# Substitutions in a nanobody against the NAS-39 CUB domain

The target is the CUB domain of the zinc metalloproteinase NAS-39 from Caenorhabditis elegans: CGGYLKASNGSISSPNFPEMYPNSKTCIWEIEAPDGYHIFLNFTKFNVEGMKTECAYDYVKIGDSEKLCGEYHEALLFTTPRNRVRIEFSSDSSVERDGFFANFIAD

The starting nanobody is: QVQLQESGGGLVQPGGSLRLSCAASGDFDSLLVVGWYRQAPGHQRELVAVKLGRNYEIYTESVKGRFTISRDNARKMVYLQMNSLKPEDTAVYYCNAIGPGGRLNADSEYAYWGQGTQVTVSS

The site centres on target strands carrying His38, Phe40, Leu77 to Thr79, and Ile105 to Asp107. The nanobody meets it with all three binding loops, CDR1, CDR2 and CDR3. Residues are numbered sequentially along each chain, without an antibody numbering scheme.

All structures and outcomes here are computed from models of the interface, and none is measured. Each step is compared with the working design, the best so far.

## L52V

Q: What does L52V in CDR2 do?

A: Predicted binding is about the same. Leu52 rests against target Phe40 and Ile105, while the shorter valine reaches only Phe40. Binder Asn55 also loses its backbone hydrogen bond to target Asp107. These losses seem to cost little, but nothing is gained, so leucine stays.

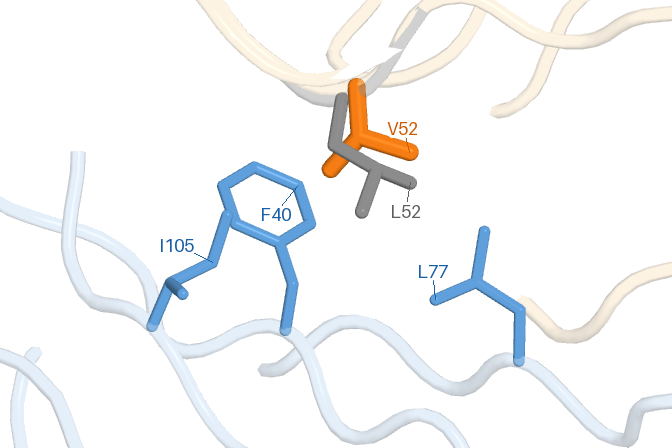
L52V beside target Phe40, Leu77 and Ile105, with the old side chain gray, the new one orange and target residues blue. Dashes in these pictures mark polar contacts in a single prediction; the text goes by what most predictions agree on, which may be fewer bonds.

## Y56H

Q: How does Y56H, also in CDR2, fare?

A: Predicted binding is stronger. Tyr56 lies against target Ile105. Histidine keeps that contact and also touches and hydrogen-bonds to target Asp107. A smaller ring with a nitrogen donor plausibly suits a spot where a hydrophobic residue adjoins an acid. His56 joins the working design.

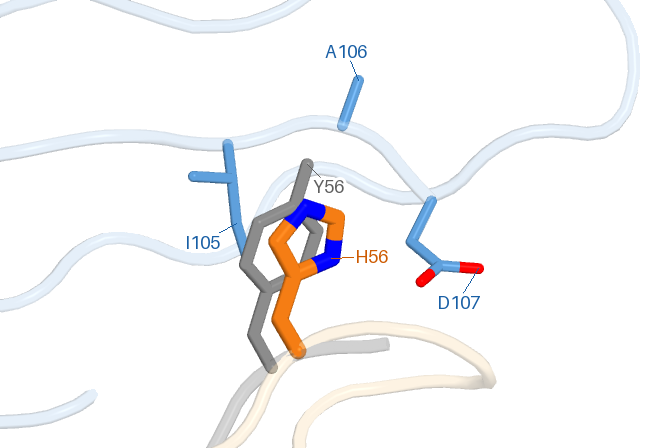
Y56H with target Ile105, Ala106 and Asp107.

## L32Y

Q: What happens with L32Y in CDR1?

A: Predicted binding is weaker. Leu32 nestles against target His38, Phe40 and Thr79. With tyrosine, the complex cannot be modelled reliably, so its contacts are unknown. The rigid ring may fit this patch poorly. Leucine is retained.

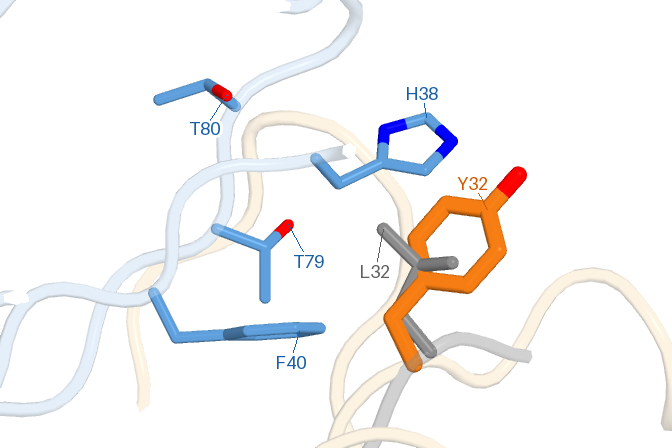
L32Y near target His38, Phe40 and Thr79.

## L32A and G99Y

Q: What comes of pairing L32A with G99Y in CDR3?

A: The pair weakens predicted binding and is dropped. No dependable arrangement of the complex emerges. Alanine removes most of the side chain that meets target His38, Phe40 and Thr79, while tyrosine adds bulk where the Gly99 backbone hydrogen-bonds to target Thr79. Either could be responsible.

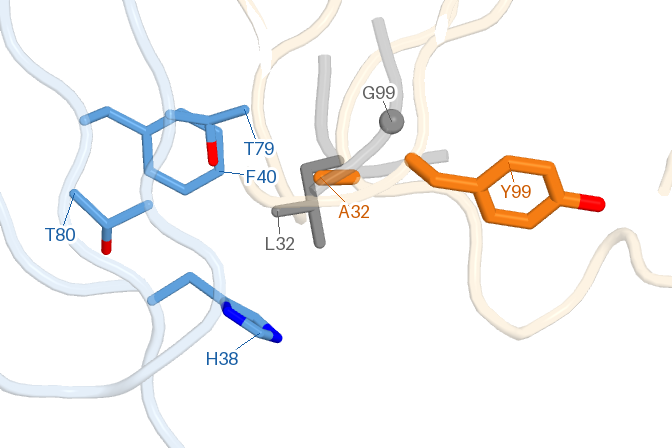
L32A and G99Y with target His38, Phe40 and Thr79.

## I58L

Q: What is the effect of I58L in CDR2?

A: Predicted binding is essentially unchanged. Ile58 only grazes target Asn42, and leucine sits more fully against it. Extra hydrocarbon contact with a polar amide probably offers little. The working design keeps isoleucine.

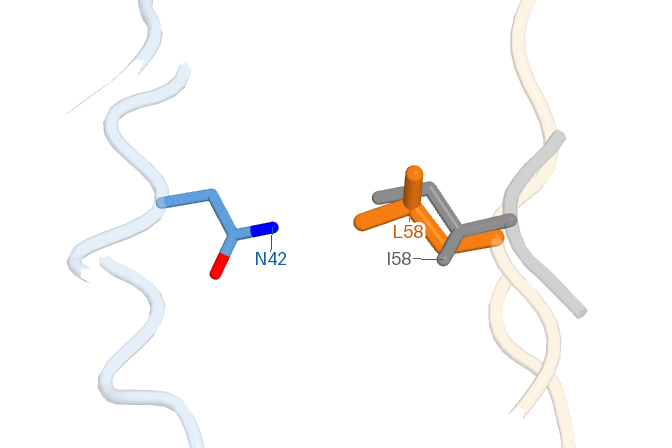
I58L next to target Asn42.

## L32F and G101V

Q: How do L32F and the CDR3 substitution G101V fare together?

A: Predicted binding is far weaker, and the placement of the nanobody becomes uncertain. Phenylalanine puts a ring where Leu32 meets target His38, Phe40 and Thr79. Valine restricts the backbone where Gly101 hydrogen-bonds to target Thr79. Their effects cannot be separated, and neither is kept.

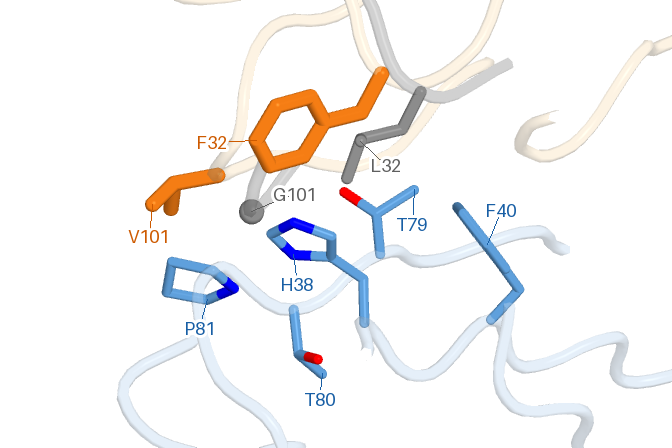
L32F and G101V with target His38, Phe40, Thr79 and Pro81.

## A106P

Q: What does A106P do in CDR3?

A: It makes predicted binding stronger. Ala106 has no consistent contact, whereas proline lies against target Glu74. Binder Val50 also gains contact with target Leu77, and binder Ile98 with target Thr79. Proline restricts backbone rotation, so it may steady the loop in a useful shape. It is carried forward.

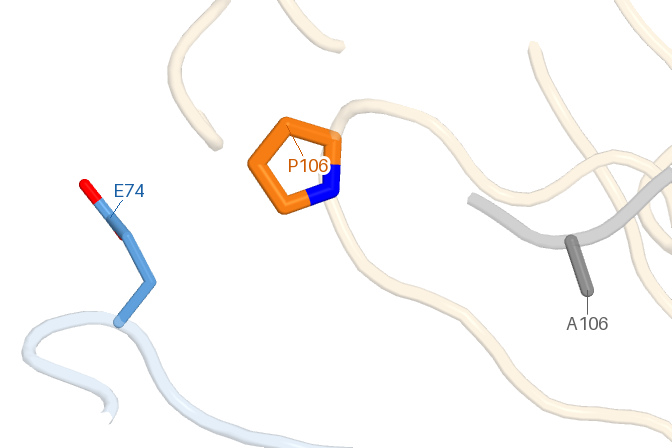
A106P beside target Glu74, with the old binder laid onto the new pose.

## P100Q

Q: What follows from P100Q in CDR3?

A: Predicted binding becomes much weaker. Pro100 sits against target His38, while glutamine only brushes His38 and Pro81. Binder Gly99 and Gly101 lose backbone hydrogen bonds to target Thr79, and binder Arg54 loses its salt bridge to target Asp107. The proline ring probably both supplies contact and aligns the neighbouring backbone, and it stays.

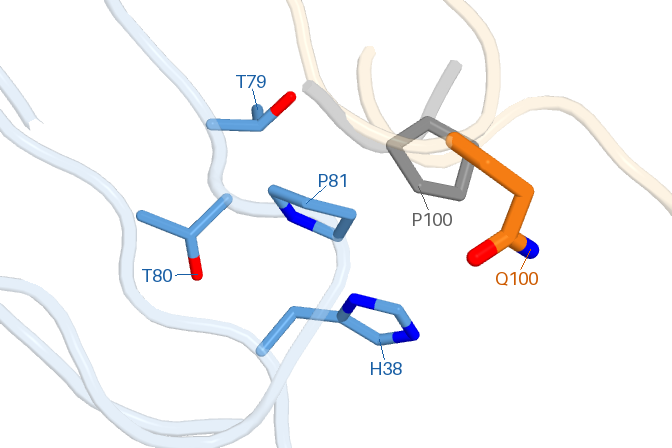
P100Q with target His38, Thr79 and Pro81.

## H56Y

Q: What happens when H56Y restores the original residue?

A: Predicted binding is weaker, so histidine remains. In this comparison both rings simply lie against target Ile105, and the contacts do not explain the difference. The result nevertheless agrees with the earlier preference for histidine.

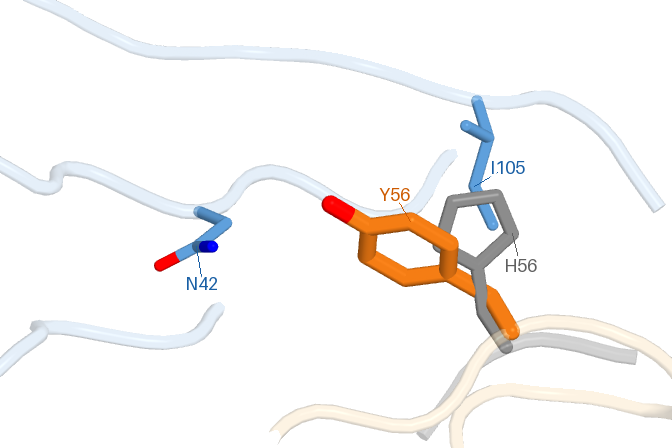
H56Y with target Asn42 and Ile105.

## G53M and G102N

Q: What is the result of G53M in CDR2 with G102N in CDR3?

A: Predicted binding is far weaker, and both are discarded. Gly53 skims target Phe40 and Asp107, while Met53 makes a backbone hydrogen bond to Asp107. Binder Leu52 and Arg54 settle against that aspartate, and Arg54 against target Tyr37. However, the Arg54 salt bridge is lost, as is binder Val50's contact with target Leu77.

Asn102 keeps glycine's backbone bonds to target Thr79, though it might strain the loop. This step alone cannot assign the loss to either substitution.

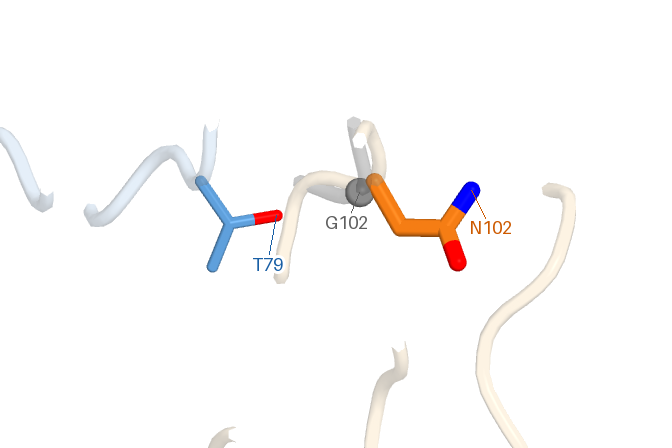
G102N beside target Thr79.

## V50I and I98T

Q: How does the design respond to V50I in CDR2 and I98T in CDR3?

A: With much weaker predicted binding, so neither is adopted. Ile50 meets target Leu77 as valine does, but the smaller, polar Thr98 hardly reaches target Thr79, where isoleucine rests. Binder Leu104 loses side-chain contact with target Leu77, although binder His56 gains contact with target Asp107. Together, the substitutions may disturb the hydrophobic fit along this strand.

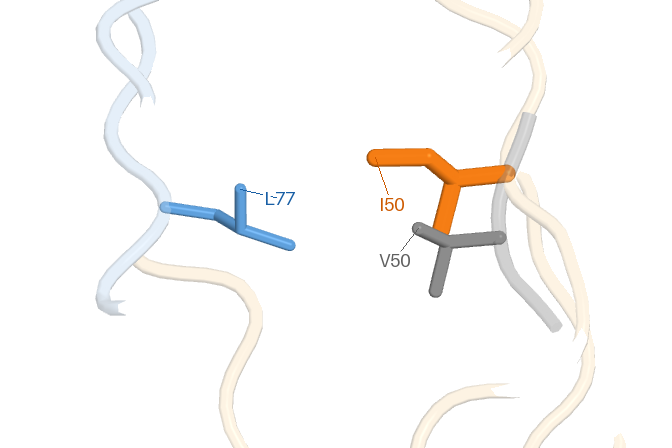
V50I beside target Leu77.

## L32D and Y110W

Q: What does L32D do alongside Y110W in CDR3?

A: Predicted binding ends up weaker. Asp32 keeps leucine's contacts and adds hydrogen bonds to target His38 and Thr79. Tyr110 grazes target Glu66, and tryptophan finds no lasting partner.

Binder His56 and Pro100 gain contact with target Asp107 and Pro81, respectively, but the Arg54 salt bridge and a Gly102 hydrogen bond to target Thr79 disappear. Burying a charge beside target Phe40 may be costly, though aspartate is not tested alone. The pair is set aside.

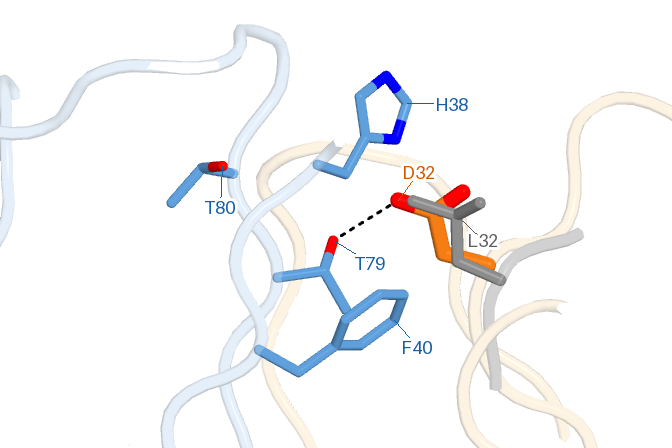
L32D with target His38, Phe40 and Thr79.

## G53M

Q: What does G53M do by itself?

A: Predicted binding is weaker, and glycine stays. Met53 touches target Asp107 and bonds to it through the backbone. Binder Leu52 and Arg54 gain the same contacts as before, but Arg54 again loses its salt bridge, and binder Leu32 leaves target Phe40. An uncharged side chain may be poor compensation beside an acid. The earlier pair's larger loss suggests that G102N also carries a cost.

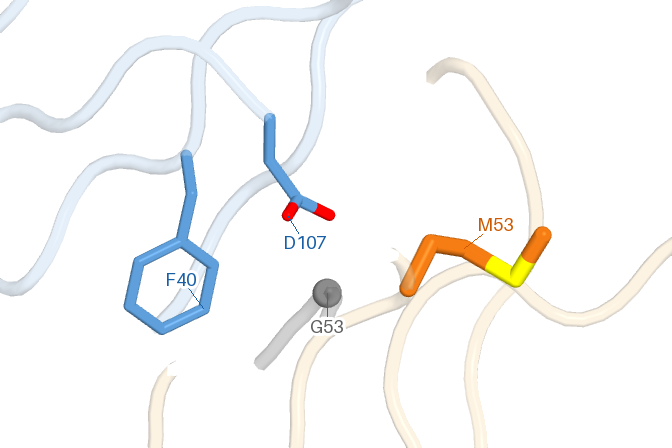
G53M with target Phe40 and Asp107.

## G99H

Q: How does G99H in CDR3 turn out?

A: Predicted binding is far weaker. His99 only brushes target Thr79, losing glycine's backbone hydrogen bond, and binder Gly101 loses its backbone pairing with that threonine. The Arg54 salt bridge and Val50's contact with target Leu77 also go, while binder His56 gains contact with target Asp107. Histidine probably pushes the loop out of alignment, and it is not kept.

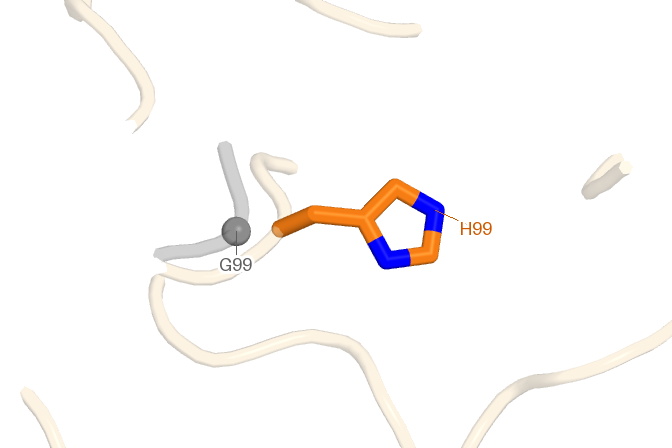
G99H, with no target residue close enough to be drawn.

## G99P

Q: And G99P at the same position?

A: Predicted binding is stronger. Proline preserves the backbone hydrogen bond to target Thr79. Binder Ile98 gains contact with target Leu77 as Val50 loses it, and binder Asn105 and Pro106 come to rest on target Tyr72. Unlike the bulky aromatic residues tried here, compact proline may hold the loop in a shape that fits. It enters the working design.

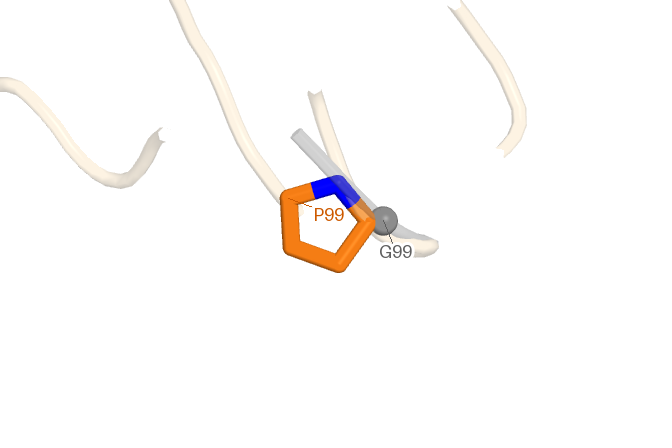
G99P, with no target residue near enough to be shown.

## L32I and G53R

Q: What do L32I and G53R do together?

A: Predicted binding grows stronger, and both are kept. Ile32 retains contact with target His38 and Thr79 but not Phe40. Arg53 makes a backbone hydrogen bond to target Asp107. Binder Leu52 and Arg54 close against that aspartate, and Arg54 against target Tyr37, while the Arg54 salt bridge and Asn55's backbone bond are lost.

This resembles the pattern with Met53, so the contacts alone do not explain the gain. Arginine's positive charge may suit the nearby acid, or isoleucine may fit better, but neither is tested alone.

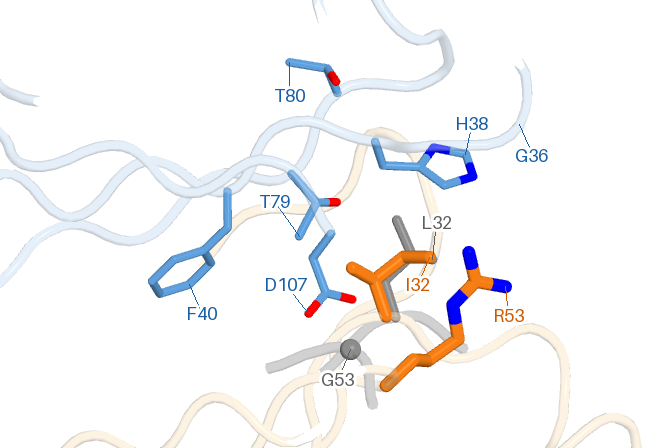
L32I and G53R with target His38, Phe40, Thr79 and Asp107.

## The resulting design

The best design carries L32I, G53R, Y56H, G99P and A106P. Its predicted binding is far stronger than that of the starting nanobody, and its interface is modelled with confidence.

Its sequence is: QVQLQESGGGLVQPGGSLRLSCAASGDFDSLIVVGWYRQAPGHQRELVAVKLRRNHEIYTESVKGRFTISRDNARKMVYLQMNSLKPEDTAVYYCNAIPPGGRLNPDSEYAYWGQGTQVTVSS

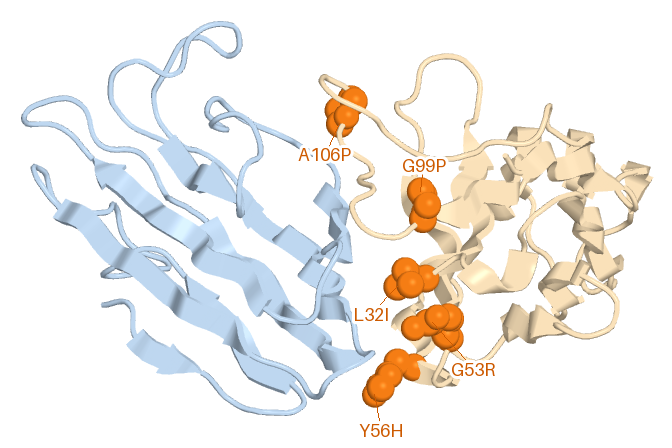
The whole final complex, with the target pale blue, the binder pale orange and side chains that differ from the start as orange spheres.

## What this target wants from a binder

The predictions favor a CDR3 that pairs its backbone with target Leu77 and Thr79. On the binder, that means prolines at 99, 100 and 106, glycines retained at 101 and 102, and hydrophobic Ile98 and Leu104 against the strand.

Around target His38 and Phe40, they favor a medium-sized aliphatic residue, leucine or isoleucine, at binder position 32, supported by Val33 and Leu52. Near target Ile105 and Asp107, they favor binder His56 and backbone hydrogen bonds from Arg53 and Arg54, with Arg53 supported only in combination with Ile32. Binder positions 52 and 58 tolerate the conservative changes tried.

The predictions argue against tyrosine at 32 or 56, methionine at 53, histidine at 99 and glutamine at 100. Added contacts do not ensure stronger predicted binding, and changes that loosen the backbone bonds to target Thr79 fare poorly.